# Engineering a nanobody against a Bacteroidota ferredoxin

The target is a ferredoxin from Bacteroidota.

Target sequence: MVIVTLQREKCIGCNYCAEFAPEYFRMSKKDGKSVLLKTLDKKGFYTMKTPNHEAFEPCEKAAKACPVKIISVKEI

Starting nanobody, numbered sequentially along the chain: QVQLQESGGGLVQAGGSLRLSCAASGSISSIYSTGWYRQAPGKQRELLASIFSDGRTLYADSVKDRFTISRDNAKNTVYLQINSLKPEDTAVYYCNSITLLGEYSNAKYWGQGTQVTVSS

Structure prediction before any mutation:
């Protein structure tokens, strides 16, 4: 199980998340901030929970590249 | 303000190697990261590798075995060593630097690009 969270409110728009993990993140054309695909915004937080372990490596690279550390990735 | 200048591109035979250079000047102390990208005609620009101010490196899966990013702090230059080149690596290669502007913003700077052409 891979759990990814994004605290979108604090995103600065550096683009790295969408570049390292394009299957999971996109940059919004409306405000330039990161969006975690196929999830719902709950007060600026997005959470993806997937049994697909292929999500771990790209999402971890996205988390490591983020200058404001708003992405978390756990593998359980 | 940051200025970036790429160099080291050219024509090379398949299986060959090149070292690309990205020289940075200007207000370089605020650089958070420098990355190498490429773009072939009609394709989206893709990130290849990044080096961060703390020395960490990250690679795209497609190139991690063939490409190496490094930095010479004395010359303010970031390198991309590209080995075992294939015709599919033909593209314009760009470097990009990201600077942090306080708590909520950044500035992105691009070089003009250097052409890499791999012949079979």
């Amino acid at each position: 199980m891979v759990i990814v969270t994004l605290q979108r409110e604090k995103c600065i728009g550096c683009n790295y998340c969408a570049e390292f993990a394009p299957e999971y993140f996109r940059m919004s054309k409306k405000d330039g901030k990161s969006v975690l695909l196929k999830t719902l915004d709950k007060k600026g937080f997005y959470t993806m929970k997937t049994p697909n372990h292929e999500a771990f490596e790209p999402c971890e690279k996205a988390a490591k590249a983020c200058p404001v550390k708003i992405i978390s990735v756990k593998e359980i | 303000q940051v200025q970036l200048q790429e160099s080291g591109g050219g024509l090379v035979q398949a299986g060959g190697s090149l070292r690309l250079s990205c020289a940075a000047s200007g207000s370089i102390s605020s650089i958070y990261s420098t990355g190498w990208y490429r773009q072939a005609p009609g394709k989206q620009r893709e990130l290849l590798a990044s080096i961060f101010s703390d020395g960490r490196t990250l690679y795209a899966d497609s190139v991690k075995d063939r490409f190496t990013i490094s930095r010479d702090n004395a010359k303010n230059t970031v390198y991309l060593q590209i080995n075992s080149l294939k015709p599919e690596d033909t593209a314009v290669y760009y470097c990009n630097s990201i600077t942090l502007l306080g708590e909520y913003s950044n500035a992105k700077y691009w070089g003009q690009g250097t052409q890499v052409t791999v012949s079979s």

All structures and binding effects described here come from computation rather than measurement.

## Contacts from the three CDRs

The first candidate combines S33→P in CDR1 with N106→D in CDR3, and is predicted to bind more weakly than its parent, the starting nanobody. In the parent, S33 hydrogen-bonds to and rests against target Y16, while N106 hydrogen-bonds to the backbone of target I12. Proline lacks serine's hydroxyl and aspartate adds a charge, so either could be responsible, but the candidate's pose is too uncertain to tell. Both substitutions are discarded.

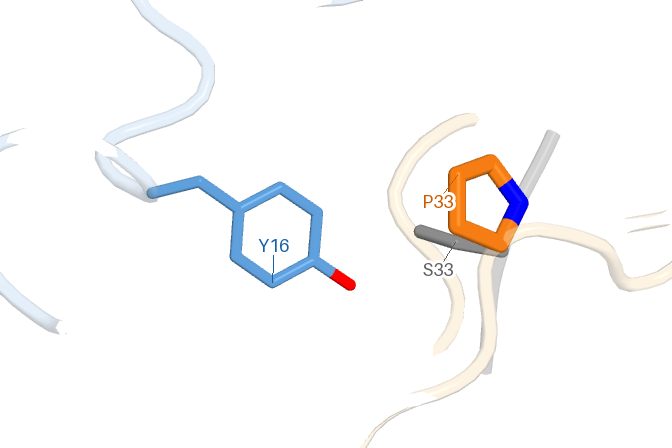
S33→P beside target Y16, overlaid on the parent's pose, with the old side chain gray, the new one orange and target residues blue. Throughout, dashed lines are the polar contacts of just the one model drawn; the description keeps to bonds found in a majority of the models.

Pairing S33→T with L58→F in CDR2 also gives weaker predicted binding, and the parent is retained. Binder L58 lies against target F20, K64 and A65, where a rigid ring may fit less well than leucine. Threonine keeps a hydroxyl but adds a methyl group near target Y16. Without a reliable pose, neither explanation can be checked.

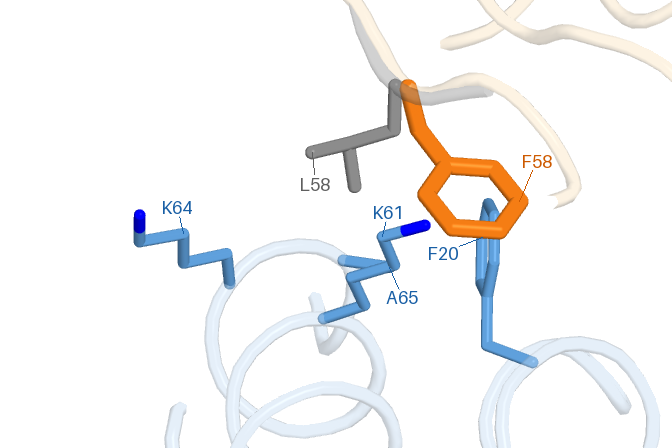
L58→F overlaid on the parent's pose, with target F20, K61, K64 and A65.

With S105→L and N106→L in CDR3, the nanobody is predicted to bind much more tightly. Position 105 only grazes target I12 before and after, but position 106 trades its hydrogen bond for nonpolar contact with target I12 and C14. Binder K108 also gains a hydrogen bond to target N15, while binder S50 loses one to target Y16. Covering a hydrophobic patch with L106 is a plausible source of the gain, although the two leucines are not tested separately. This candidate becomes the parent.

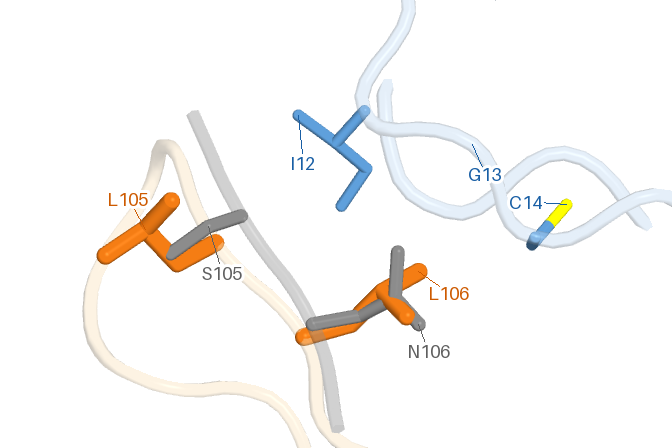
S105→L and N106→L with target I12, G13 and C14.

The CDR3 substitutions L100→Y and E103→I are predicted to weaken binding and are dropped. Binder L100 sits against target P67, whereas tyrosine scarcely reaches it. Position 103 loses its marginal contact with target I12 and V68. The bond from binder S50 to target Y16 returns, but apparently does not make up for the poorer fit along CDR3.

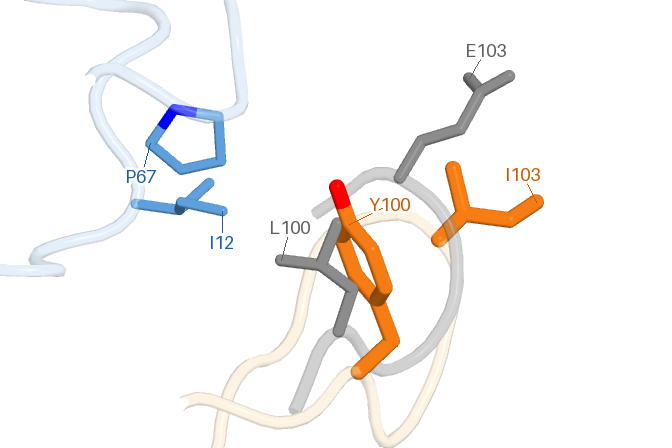
L100→Y and E103→I with target I12 and P67.

The next candidate carries S30→G, T57→I and T99→V, one in each CDR, and is predicted to bind more tightly. None of these positions makes a persistent target contact, before or after, though binder S50 regains its hydrogen bond to target Y16. An indirect effect on loop shape is possible, but the contacts do not establish a cause. All three substitutions pass into the new parent.

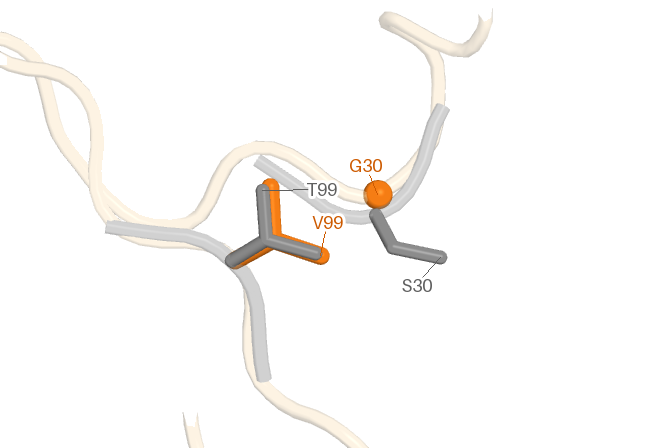
S30→G and T99→V, with no target residue near enough to be drawn.

## Around target Y16 and the K64–P67 segment

Together, L58→K, I98→V and L106→M make predicted binding much weaker, so the parent stands. Each alters a hydrophobic contact: binder L58 with target F20, K61, K64 and A65, binder I98 with target C14 and Y16, and binder L106 with target I12 and C14. Lysine would bring a positive charge near the target's lysines, valine is shorter than isoleucine, and methionine is more flexible than leucine. The pose is uncertain, and so is each substitution's share of the loss.

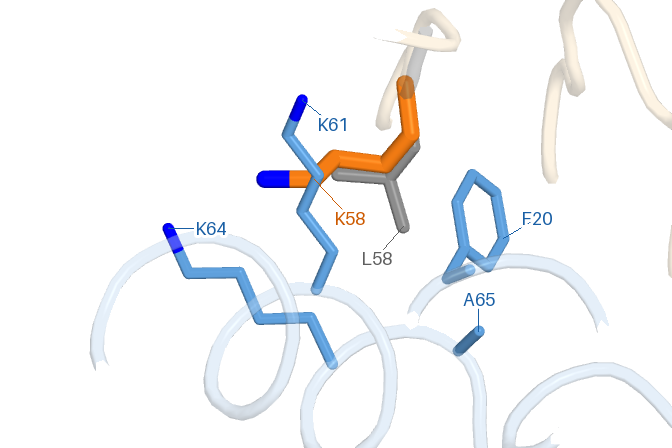
L58→K overlaid on the parent's pose, with target F20, K61, K64 and A65.

A candidate with S33→M and Y104→V is predicted to bind much more weakly and is set aside. Binder Y104, in CDR3, only brushes target I12, whereas S33 hydrogen-bonds to target Y16. Replacing that small hydroxyl group with a long nonpolar chain seems the likelier problem, though no dependable pose emerges.

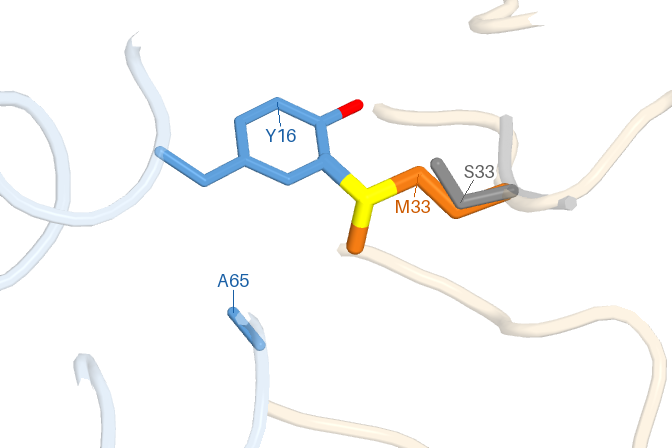
S33→M with target Y16 and A65.

For Y32→F, L58→F and E103→T, the prediction is again much weaker binding, and none is kept. Binder Y32, in CDR1, lies on target P67 and hydrogen-bonds to the backbone of target A65. Phenylalanine preserves the ring but removes the hydroxyl. A ring at position 58 may also crowd the target, while E103 has little contact to lose. These remain inferences because the binding geometry is unresolved.

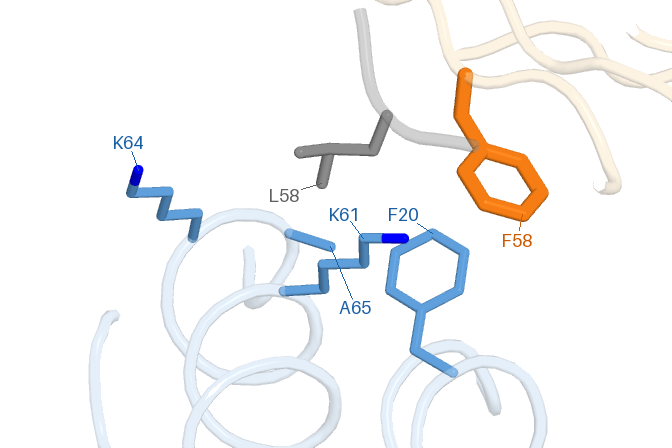
L58→F with target F20, K61, K64 and A65.

Introducing Y32→R, I98→S and L100→D sharply weakens predicted binding, leaving the parent in place. Binder Y32 and L100 both cover target P67, and I98 covers target C14 and Y16. Charged or small polar side chains are probably poor partners for these largely nonpolar surfaces, and the model cannot place the candidate with confidence.

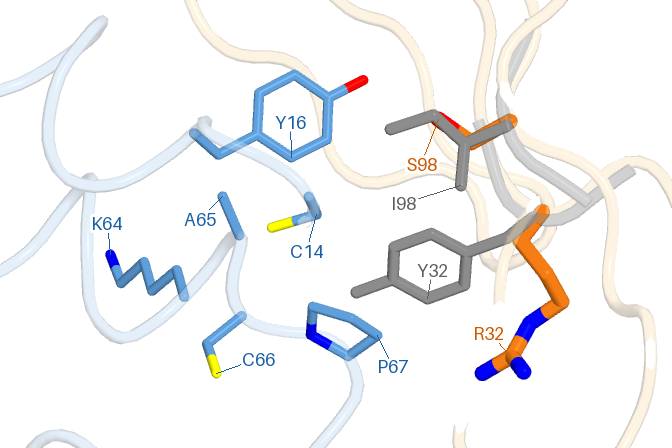
Y32→R and I98→S overlaid on the parent's pose, with target C14, Y16 and K64 through P67.

The pair S33→T and R56→T is predicted to bind much more weakly and is not adopted. Binder T33 preserves serine's hydrogen bond and packing with target Y16. In CDR2, however, T56 loses arginine's hydrogen bond to the backbone of target K64 and makes no lasting contact, and binder S50 stops packing against target Y16. The shorter reach at position 56 may matter, but T33 cannot be cleared, since its earlier candidate also has weaker predicted binding.

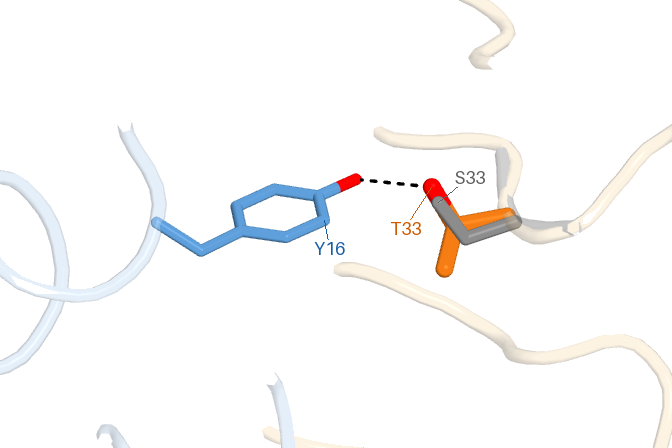
S33→T with target Y16.

With D54→N in CDR2 and G102→N in CDR3, the candidate is predicted to bind more tightly. Neither position holds a steady contact with the target in either design. Binder R56 gives up its backbone hydrogen bond and instead lies against target K64, bringing like charges close together. These contacts do not readily explain the gain, but they suggest that this hydrogen bond is dispensable. The candidate becomes the parent.

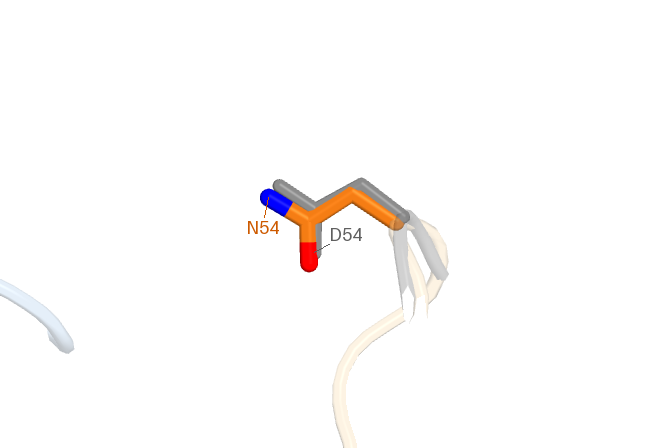
D54→N, with no target residue close enough to appear.

Combining R56→Y with I98→S gives much weaker predicted binding, and the parent is unchanged. Tyrosine removes the positive charge beside target K64 but also replaces the flexible chain resting there. Serine, as before, removes most of the hydrocarbon covering target C14 and Y16. Either change could be costly, and there is no trustworthy pose to distinguish them.

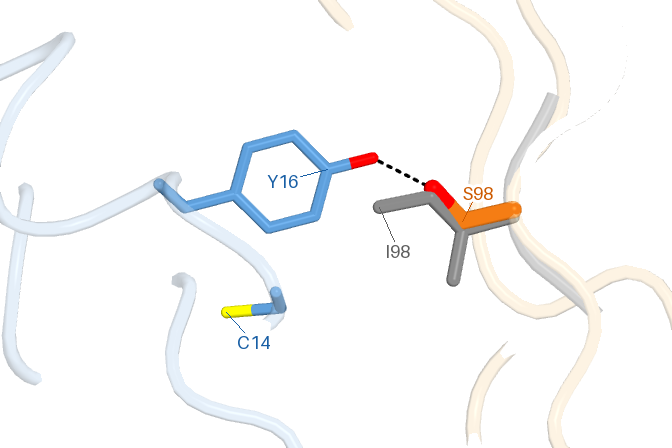
I98→S with target C14 and Y16.

## CDR2 and the I12–N15 loop

The substitutions S50→L, F52→L and L106→Y are predicted to weaken binding greatly and are rejected. In CDR2, L50 touches target Y16 and F20 but cannot form serine's hydrogen bond, while L52 loses phenylalanine's contact with target Y16 and A65 and merely skims K64. Framework L47 also loses contact with target Y16.

In CDR3, Y106 lies against target I12, G13 and C14 and hydrogen-bonds to the G13 backbone, while binder K108 shifts its backbone bond from target G13 to C14. The new contacts along this loop apparently fail to offset the disruption around target Y16.

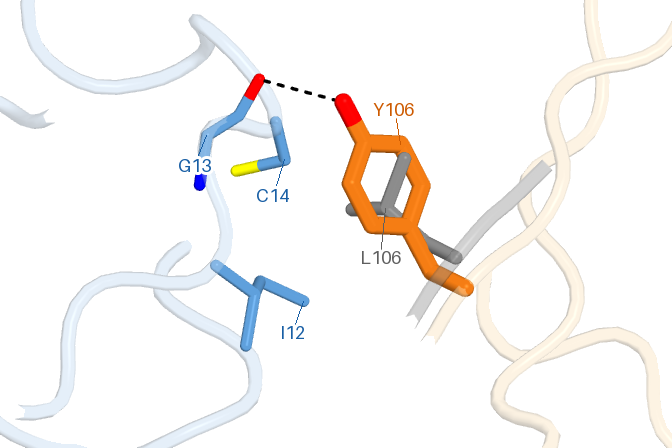
L106→Y with target I12, G13 and C14.

Much weaker binding is also predicted for L58→Y, L106→P and K108→F, so none carries forward. Binder K108 rests on target C14 and hydrogen-bonds to target N15 and the G13 backbone, bonds that a phenylalanine side chain cannot make. Proline may distort CDR3, and tyrosine puts another ring at position 58. The pose is too doubtful to assign the loss.

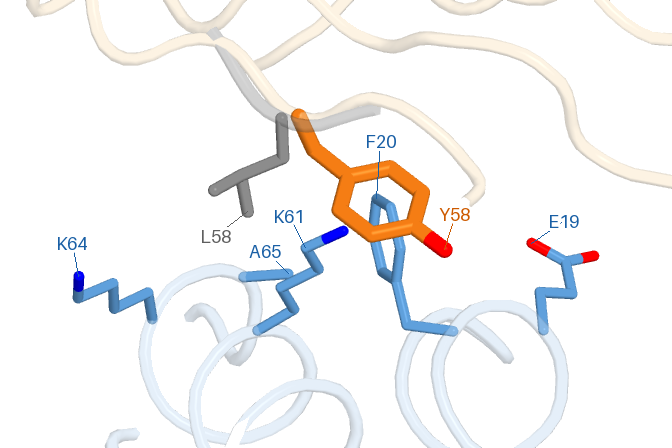
L58→Y overlaid on the parent's pose, with target E19, F20, K61, K64 and A65.

## The CDR1 and CDR3 sides of the interface

A candidate bearing Y32→R and G35→Q is predicted to bind much more weakly and is discarded. Arginine removes the binder's ring from target P67 and adds positive charge in the vicinity of target K64. Binder G35 makes only glancing contact with target Y16, but there may be little room for glutamine. No reliable placement is available to test either idea.

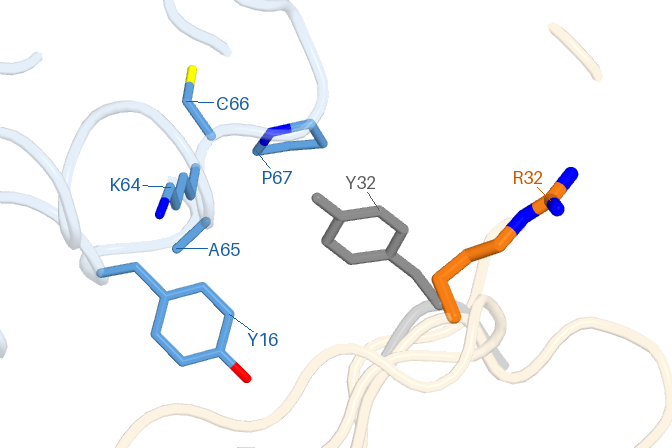
Y32→R overlaid on the parent's pose, with target Y16 and K64 through P67.

When S33→E accompanies L106→Y, predicted binding is much weaker and the parent is kept. Glutamate puts a longer, charged side chain where serine bonds to target Y16, and tyrosine enlarges the residue facing target I12 and C14. Although the pose is uncertain, the result is consistent with a preference for compact side chains at both positions.

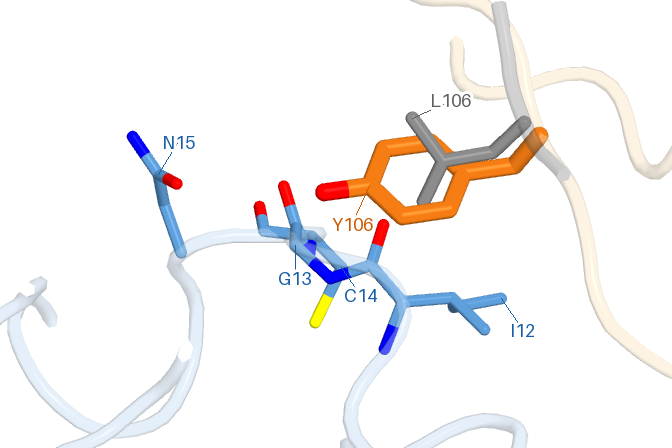
L106→Y overlaid on the parent's pose, with target I12 through N15.

The combination Y32→I, R56→S and Y104→R is predicted to bind much more weakly, and it too is dropped. Isoleucine cannot reproduce tyrosine's hydrogen bond to target A65, serine probably falls short of target K64, and arginine brings charge near target I12. The model finds no convincing arrangement, leaving their separate effects unknown.

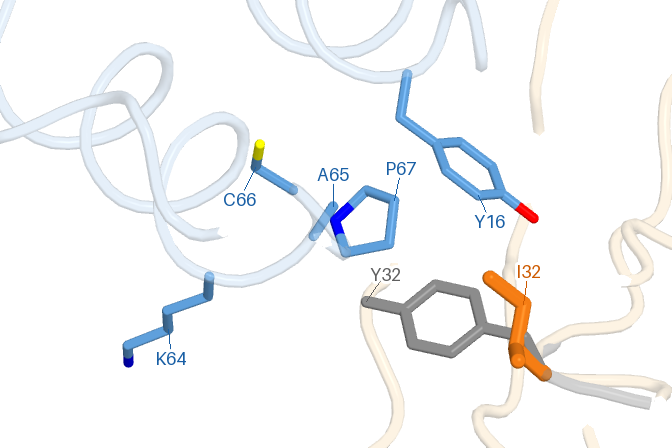
Y32→I with target Y16 and K64 through P67.

With I98→V and E103→F, the prediction is weaker binding, and the parent remains. Binder V98 still meets target Y16 but no longer packs against C14, while F103, like glutamate, only grazes target I12 and V68. Binder S50 loses both its bond and its packing with target Y16, although binder K108 gains a bond to the target C14 backbone. Isoleucine's extra carbon may be what lets position 98 span C14 and Y16.

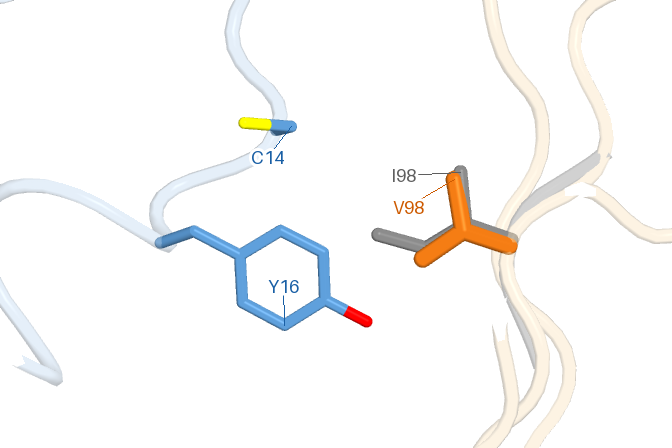
I98→V with target C14 and Y16.

The candidate containing S50→D and L106→F is predicted to bind much more weakly and is not retained. Aspartate replaces a neutral hydroxyl beside target Y16 with a charge that may be costly to bury. Phenylalanine remains hydrophobic but may suit target I12 and C14 less well than leucine. The uncertain pose leaves both possibilities open.

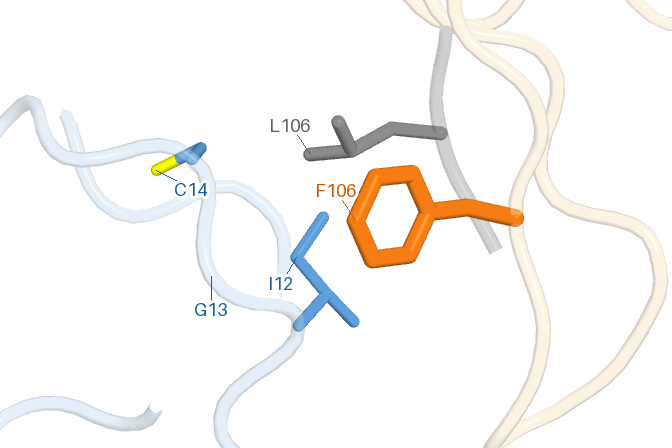
L106→F with target I12, G13 and C14.

## The complex as a whole

The best design carries S30→G, D54→N, T57→I, T99→V, G102→N, S105→L and N106→L. It has a confidently modelled interface and is predicted to bind much more tightly than the starting nanobody.

Final sequence: QVQLQESGGGLVQAGGSLRLSCAASGSISGIYSTGWYRQAPGKQRELLASIFSNGRILYADSVKDRFTISRDNAKNTVYLQINSLKPEDTAVYYCNSIVLLNEYLLAKYWGQGTQVTVSS

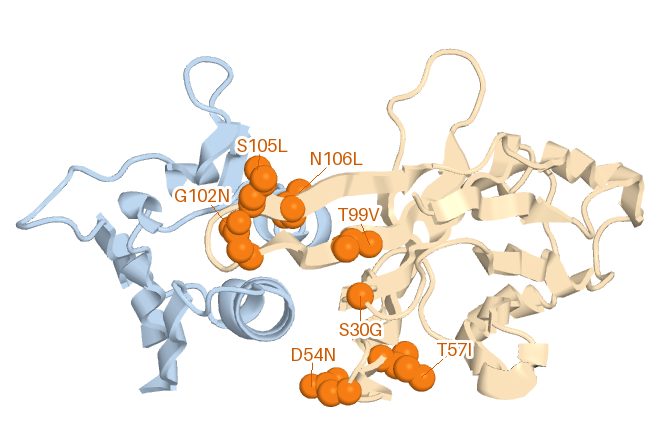
The whole final complex, with the target pale blue, the nanobody pale orange and side chains that differ from the start as orange spheres.

The predictions favor surrounding target Y16 with small hydroxyl side chains at binder positions 33 and 50, an aromatic ring at 52 and isoleucine at 98. Along the target's I12–N15 loop, they favor leucine at binder 106 for nonpolar contact and lysine at 108 for hydrogen bonding. Binder Y32 and L100 cover target P67, with Y32 also bonding to the backbone of target A65. Binder L58 fits among target F20, K61, K64 and A65, and the long R56 side chain reaches K64.

Other contacts persist but are never varied. Binder Y37 hydrogen-bonds to target E19, and binder L47 rests on target Y16, E19 and F20. Target K61 forms a hydrogen bond with the backbone of binder Y59 and a salt bridge with binder D61, which also lies near the like-charged target E57.

The predictions argue against rings or lysine at binder 58, larger or charged residues at 33 and 50, shorter side chains at 98, rings at 106, and replacing Y32 or R56. Because every candidate combines substitutions, these preferences are inferences from groups of changes. The favored pattern is to preserve the contacts around target Y16 and P67 while covering target I12 and C14 with a compact hydrophobic side chain.